User: The target is a DUF2726 domain-containing protein from Posidoniimonas corsicana: MPKRSPLLDSDSRSPYSPQPRLISAGELRFYHTVLEPGFGNRFYIGVQVPMTAVLRVDEDQWDRAAGRKIRQKRFDFVLAYPKTFRIAAVIELDDLTHRSPSRRRRDRFVEEALLQAGVLLVRIPVYRKYDAKRIRAMIQRRLREHRTRKNTA

The starting design is a 76-residue minibinder: SHDERFLREYRYYKARVLEKAGQFRTSLEIRAMALEFEGSPEAEELLARVREDARALAEARRDFGRLLRRELRYRR

Modelled complex:
């Protein structure tokens, strides 16, 4: 228990300040150029969504490695059906910079967990000169293919 | 039963192939958009991503093939 609350000293500067934006500048651009124009009238578009809002781990696994790994991950974007909030897809913007081996192992774990749960994951490599219309078409194709697979399974 | 376990595995491994194929096509199309910048560090990372996704698809196809061969051996 901290000995001092940030709210105990009303006459000094607060240790809190607002974040300038909810998401990164790159994520904001992707939202406005790709996601909202193409999907905003058909889906709720969630940002910075906890993995625990997308995946349930069985109660007997919560305190084990599977449960521990999902508690810390947030997804860049989620598309959900607006009436039910059922998850249609997870969309991740992949940074082009080098990533550590431990980050890559976590990314593989997340990919496999989503696959096992039947949740569509679309990874979009970040690049500054891509065609937003073609990216939207790619996402729409992945959504259609995923629905068809689930309906015939 | 054996048949129920096989069908569950079949659906899973087939879904995995389809997902990896979709991801590979996505990365390939994005790389194609970047061809005018061939040789840049960003274009090299996109190419590396295409190669990574191609390997994941190949692995998924091999795993599915192993399942199918296992089933053929069981039914002999």
């Amino acid at each position: 228990m901290p000995k001092r609350s940030p709210l105990l000293d009303s006459d000094s500067r607060s240790p809190y300040s607002p974040q300038p934006r909810l998401i990164s500048a790159g994520e904001l651009r992707f939202y406005h150029t790709v996601l909202e124009p193409g999907f905003g009238n058909r889906f709720y578009i969630g940002v910075q969504v906890p993995m625990t809002a997308v995946l349930r781990v069985d109660e007997d696994q919560w305190d084990r490695a599977a449960g521990r790994k999902i508690r810390q991950k947030r997804f860049d974007f989620v598309l959900a059906y607006p009436k039910t909030f059922r998850i249609a897809a997870v969309i991740e913007l992949d940074d082009l910079t080098h990533r550590s081996p431990s980050r890559r192992r976590r990314d593989r774990f997340v990919e496999e967990a989503l696959l096992q749960a039947g949740v569509l994951l679309v990874r979009i490599p970040v690049y500054r000169k891509y065609d937003a219309k073609r990216i939207r078409a790619m996402i729409q194709r992945r959504l259609r293919e995923h629905r068809t697979r689930k309906n015939t399974a | 039963s054996h048949d129920e376990r096989f069908l569950r595995e079949y659906r899973y491994y087939k879904a995995r192939v389809l997902e990896k194929a979709g991801q590979f096509r996505t990365s390939l199309e994005i790389r194609a958009m970047a061809l005018e910048f061939e040789g840049s560090p960003e274009a090299e990372e996109l190419l590396a991503r295409v190669r990574e996704d191609a390997r994941a698809l190949a692995e998924a196809r091999r795993d599915f093939g192993r399942l199918l061969r296992r089933e053929l051996r069981y039914r002999r």

Where does it sit?

Advisor: Binder helix 1 lies across a hydrophobic target patch of Ile124, Pro125, Ile135 and Met138, with salt bridges to the target's Glu111 and Arg141. Helix 2 meets the target loops carrying Leu96 and Tyr127. All structures and outcomes here are computed estimates that await experimental confirmation.

User: Each mutant builds on the baseline, the best design so far. Is this binder improved by Y12D+I30L?

Advisor: It appears not; predicted binding worsens greatly. In baseline helix 1, Tyr12 hydrogen-bonds to target Glu112 and rests on Leu115, while Ile30 fills the hydrophobic patch. The mutant has no reliable placement. Aspartate may repel Glu112, or leucine may fit poorly; the pair doesn't separate these.

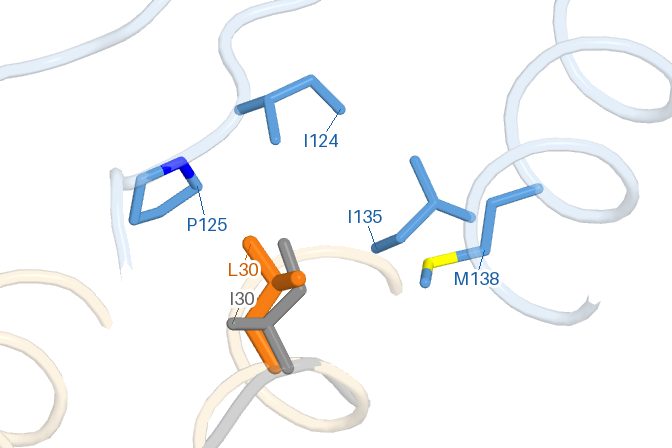
I30L overlaid on the baseline pose, with the old side chain gray, the new one orange, and target Ile124, Pro125, Ile135 and Met138 blue. Dashes in these pictures mark polar contacts in a single prediction; only those that persist from model to model count as bonds in the text.

User: How does binding shift, if at all, with R11Q?

Advisor: It isn't predicted to shift, so the baseline stays. Arginine and glutamine at this helix 1 position both just graze target Ala153. Elsewhere, binder Glu19 gains contact with target Arg149, and binder Ile30 loses target Ile135.

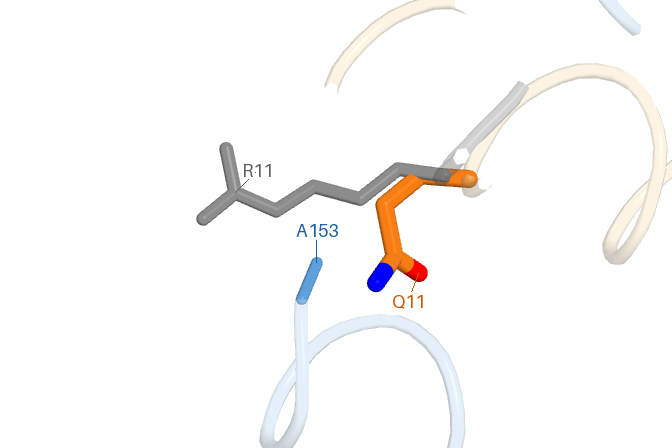
R11Q beside target Ala153.

User: What verdict would you give A34W?

Advisor: Unfavourable; computed binding drops sharply. Ala34 in binder helix 1 sits against target Tyr127. With tryptophan, no dependable complex emerges, which suggests too little room for its rings.

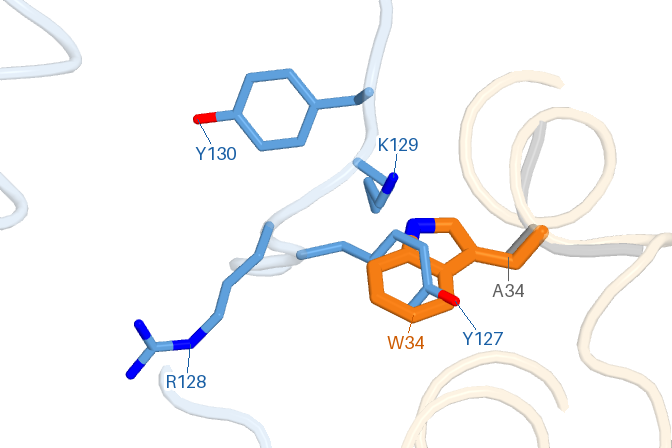
A34W overlaid on the baseline pose, near target Tyr127 through Tyr130.

User: Does E29S+E45I cost us any binding?

Advisor: Yes, a large loss is predicted. Binder Glu29, in helix 1, touches target Met138 and forms a salt bridge with Arg141; binder Glu45, in helix 2, leans on target Leu96. The mutant's position is uncertain. It gives up two negative charges, and either could matter.

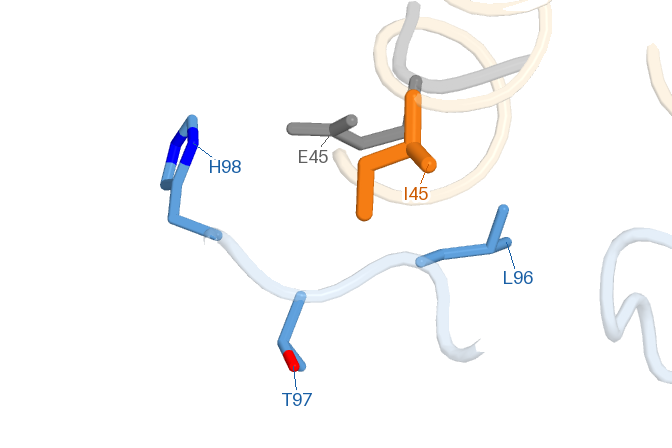
E45I overlaid on the baseline pose, near target Leu96, Thr97 and His98.

User: Does E19A+R25S bind less well than the baseline?

Advisor: Yes, far less well in the model. In binder helix 1, Glu19 contacts target Leu115, and Arg25 lies near the like-charged target Arg141. Serine should ease that repulsion, yet the mutant finds no convincing fit, and the contacts don't reveal which mutation is responsible.

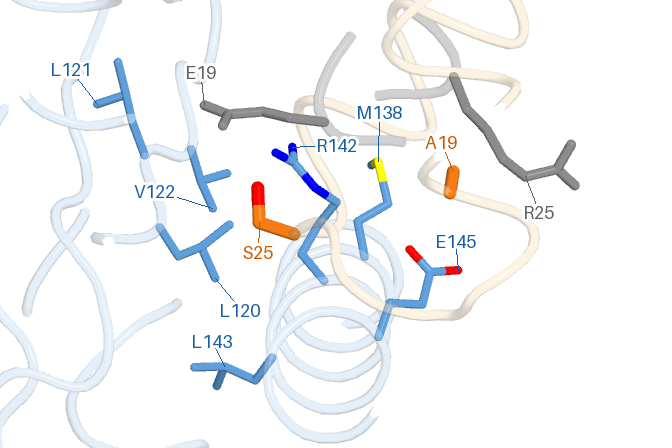
E19A+R25S overlaid on the baseline pose, near target Leu120, Met138, Arg142 and Glu145.

User: Is A34F an improvement over the baseline?

Advisor: No, it's predicted to be a big step backward. Phenylalanine could in principle stack on target Tyr127, where alanine rests, but the binder can't be placed reliably. As with tryptophan, bulk is the likely problem.

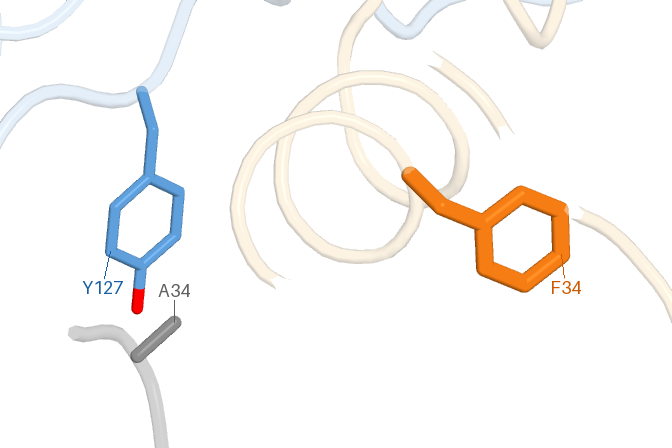
A34F overlaid on the baseline pose, beside target Tyr127.

User: Is this binder improved by E59D?

Advisor: It appears not; predicted binding is about the same, and the mutation isn't kept. This helix 2 position makes no lasting target contact with either acidic side chain.

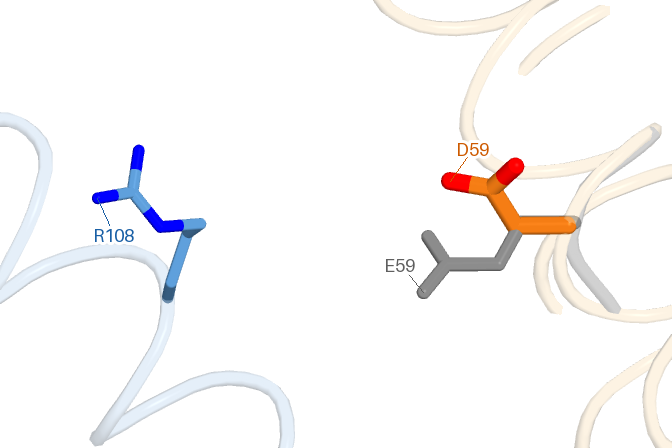
E59D shown with target Arg108.

User: Can you tell me how binding shifts with E45R?

Advisor: It shifts far downward in the prediction. Glutamate contacts target Leu96, whereas arginine leaves the binding mode unresolved. Reversing the charge may be costly near a target loop that carries Arg99.

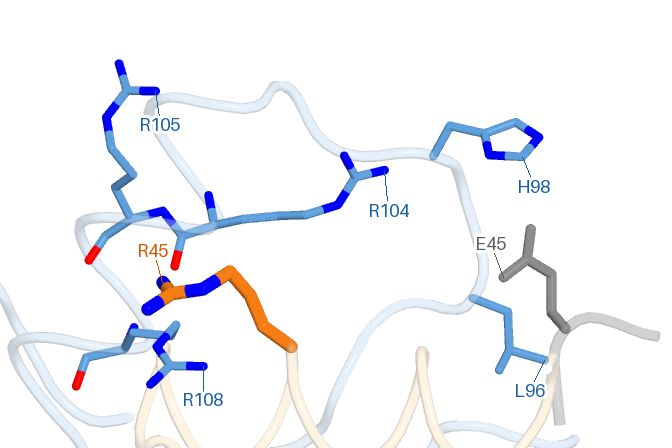
E45R overlaid on the baseline pose, near target Leu96, Arg104, Arg105 and Arg108.

User: What's your verdict on T26S+I30T?

Advisor: Unfavourable; expected binding goes down. Both helix 1 residues touch target Met138 in the baseline, and Ile30 covers the rest of the hydrophobic patch. The mutant's contacts are uncertain, but both mutations remove nonpolar surface, which plausibly loosens the packing.

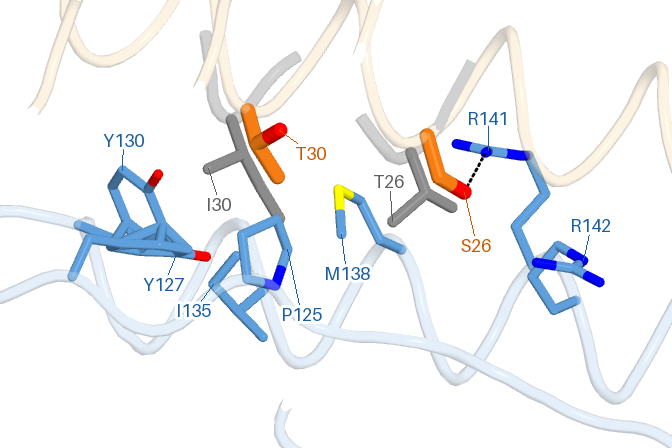
T26S+I30T near target Pro125, Ile135, Met138 and Arg142.

User: Does E45L cost us anything?

Advisor: Yes, much of the predicted binding is lost. Leucine might seem a natural partner for target Leu96, but it yields no trustworthy arrangement. Glutamate's charge may matter more here than its packing.

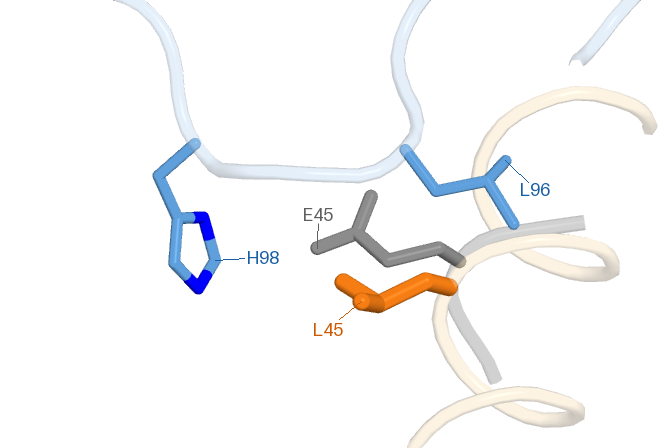
E45L overlaid on the baseline pose, near target Leu96 and His98.

User: Does M33V bind less well than the baseline?

Advisor: Yes, it's computed to bind far less well. Met33 reaches from binder helix 1 to target Asp131, Arg134 and Ile135. The mutant has no settled position; short, branched valine probably can't reach as far, and it suits helices less.

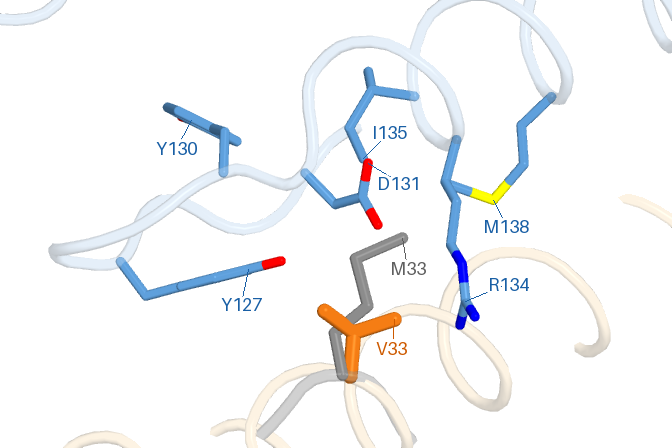
M33V near target Asp131, Arg134 and Ile135.

User: Is Q23I an improvement?

Advisor: No, it's a predicted step backward. Gln23, in binder helix 1, lies against target Arg123 and hydrogen-bonds to its backbone. Isoleucine's side chain can't make that bond, a plausible cause, though the mutant's placement is doubtful.

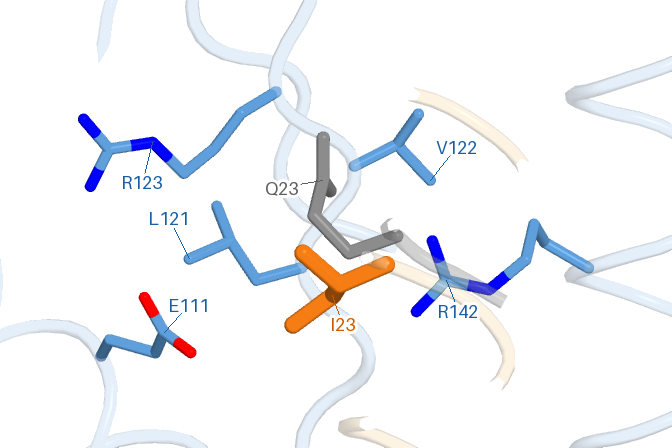
Q23I near target Leu121, Val122 and Arg123.

User: Is the binder improved by I30E?

Advisor: It appears not; modelled binding worsens greatly. Isoleucine nestles among target Ile124, Pro125, Ile135 and Met138, while glutamate gives no credible complex. Burying a charge there is probably too costly.

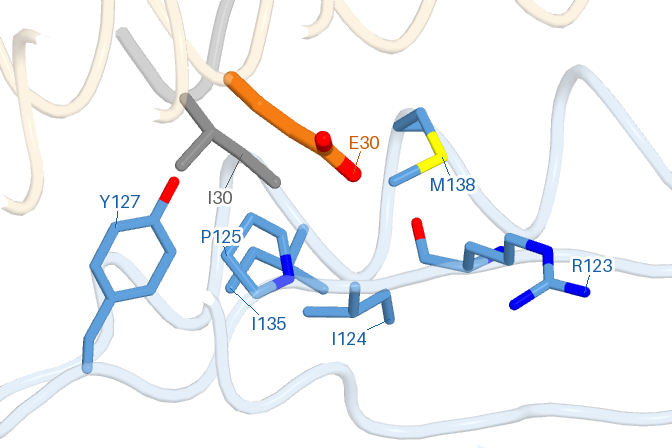
I30E near target Ile124, Pro125, Ile135 and Met138.

User: How does binding shift, if at all, with F37Q?

Advisor: Predicted binding shifts far upward, and this becomes the baseline. Phe37, in the binder's loop, rests on target Tyr127 and Lys129. Glutamine keeps the Lys129 contact and adds a hydrogen bond to its backbone, suggesting that this target loop rewards a polar partner. Binder Ala34 also gains a backbone hydrogen bond to target Tyr127, Glu36 a salt bridge to target Arg134, and Arg25 packing against target Arg141. Binder Thr26 loses contact with target Met138.

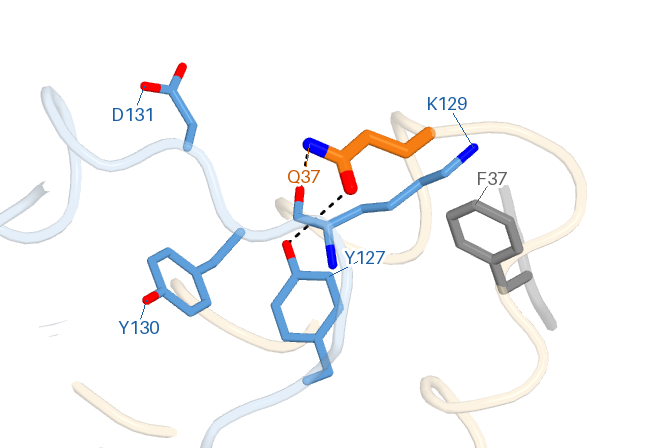
F37Q near target Tyr127 and Lys129, with the old binder overlaid on the new pose.

User: What verdict would you give A34W on this baseline?

Advisor: Unfavourable; computed binding goes down. Tryptophan still touches target Tyr127, but the backbone hydrogen bond to it disappears, as does binder Arg49's bond to the target Asp95 backbone. The larger side chain may nudge the binder out of position.

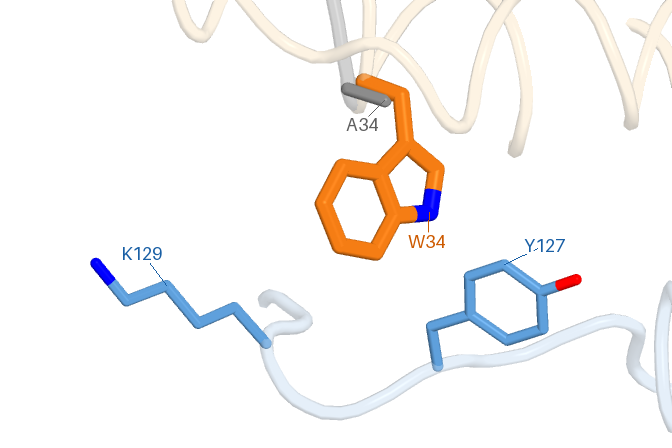
A34W beside target Tyr127 and Lys129.

User: Does Q37W cost us any binding?

Advisor: Yes, the predicted loss is large. Tryptophan keeps contact with target Lys129 but lacks glutamine's bond to its backbone. Binder Ala34's hydrogen bond goes too, binder Glu42 and Leu46 leave target Leu96, and binder Arg49 nears the like-charged target Arg123. Both aromatics trail glutamine here, consistent with its hydrogen bond mattering.

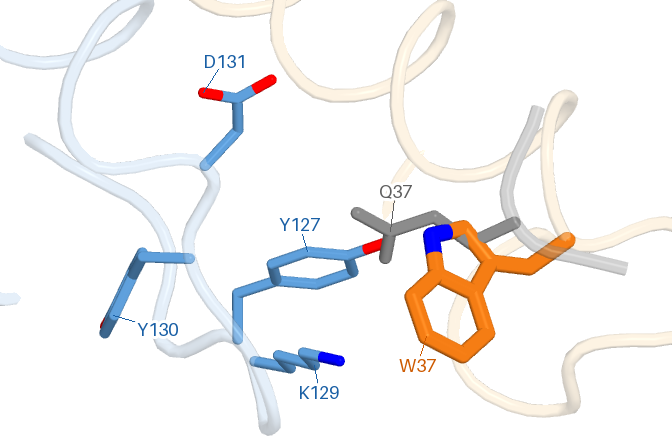
Q37W near target Tyr127, Lys129 and Asp131.

User: Does K14R+G22A bind less well than the baseline?

Advisor: No, it's predicted to bind better, and both helix 1 mutations join the baseline. Position 14 has no stable target contact before or after. Gly22 only brushes target Arg142, whereas alanine settles against it, although binder Arg25 now also lies near that positive charge. The added methyl may improve packing and steady the helix, but neither mutation is tested alone.

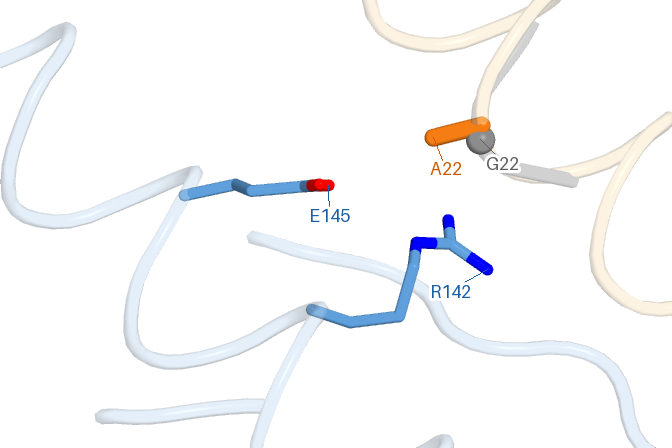
G22A beside target Arg142 and Glu145.

User: Is E44R+E45N an improvement over the baseline?

Advisor: No, it's a large step backward in the prediction. In binder helix 2, position 44 goes from no lasting contact to grazing target Thr97. Asn45 trades packing against target Leu96 for contacts with Asp95 and Thr97 and hydrogen bonds to the backbones of Asp94, Leu96 and Val126. Binder Arg25 is no longer near target Arg142, but Gln37 loses its bond to target Lys129, and Glu42 leaves target Leu96. Those losses, or the missing negative charges, may outweigh the new bonds.

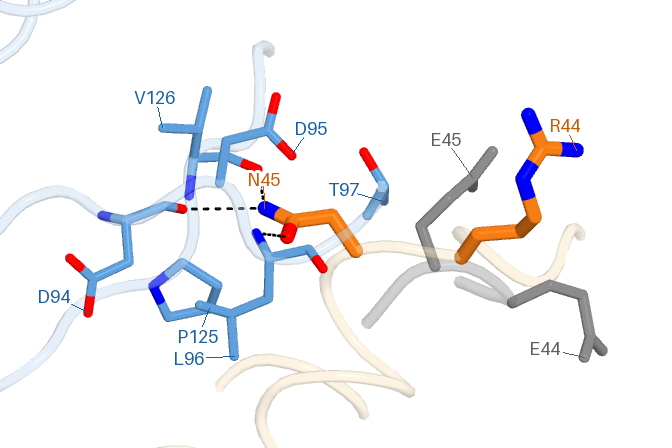
E44R+E45N near target Asp94 through Thr97 and Val126.

User: Which design is best overall?

Advisor: The one carrying K14R+G22A+F37Q, predicted to bind far better than the start, with a confidently modelled interface: SHDERFLREYRYYRARVLEKAAQFRTSLEIRAMALEQEGSPEAEELLARVREDARALAEARRDFGRLLRRELRYRR

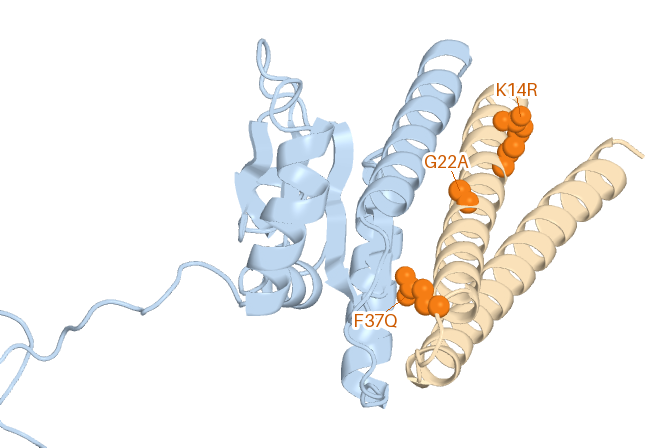
The final complex, with the target pale blue, the binder pale orange and the side chains changed from the start as orange spheres.

User: What does this target want from a binder?

Advisor: The predictions favor a nonpolar centre: binder Ile30 on the hydrophobic patch, a long Met33 reaching target Ile135, and a small Ala34 against target Tyr127. Around it, they favor side chains that hydrogen-bond to the target's backbone, Gln23 at target Arg123 and especially Gln37 at target Lys129. Binder position 45 does best as glutamate.

Support for binder Tyr12, Arg14, Glu19, Ala22, Arg25, Thr26 and Glu29 is less certain, since each changes only in a pair. Positions 11 and 59 tolerate the mild swaps tried.

The predictions disfavor aromatics at 34 or 37, a negative charge at 30, valine at 33, isoleucine at 23 and losing the acid at 45.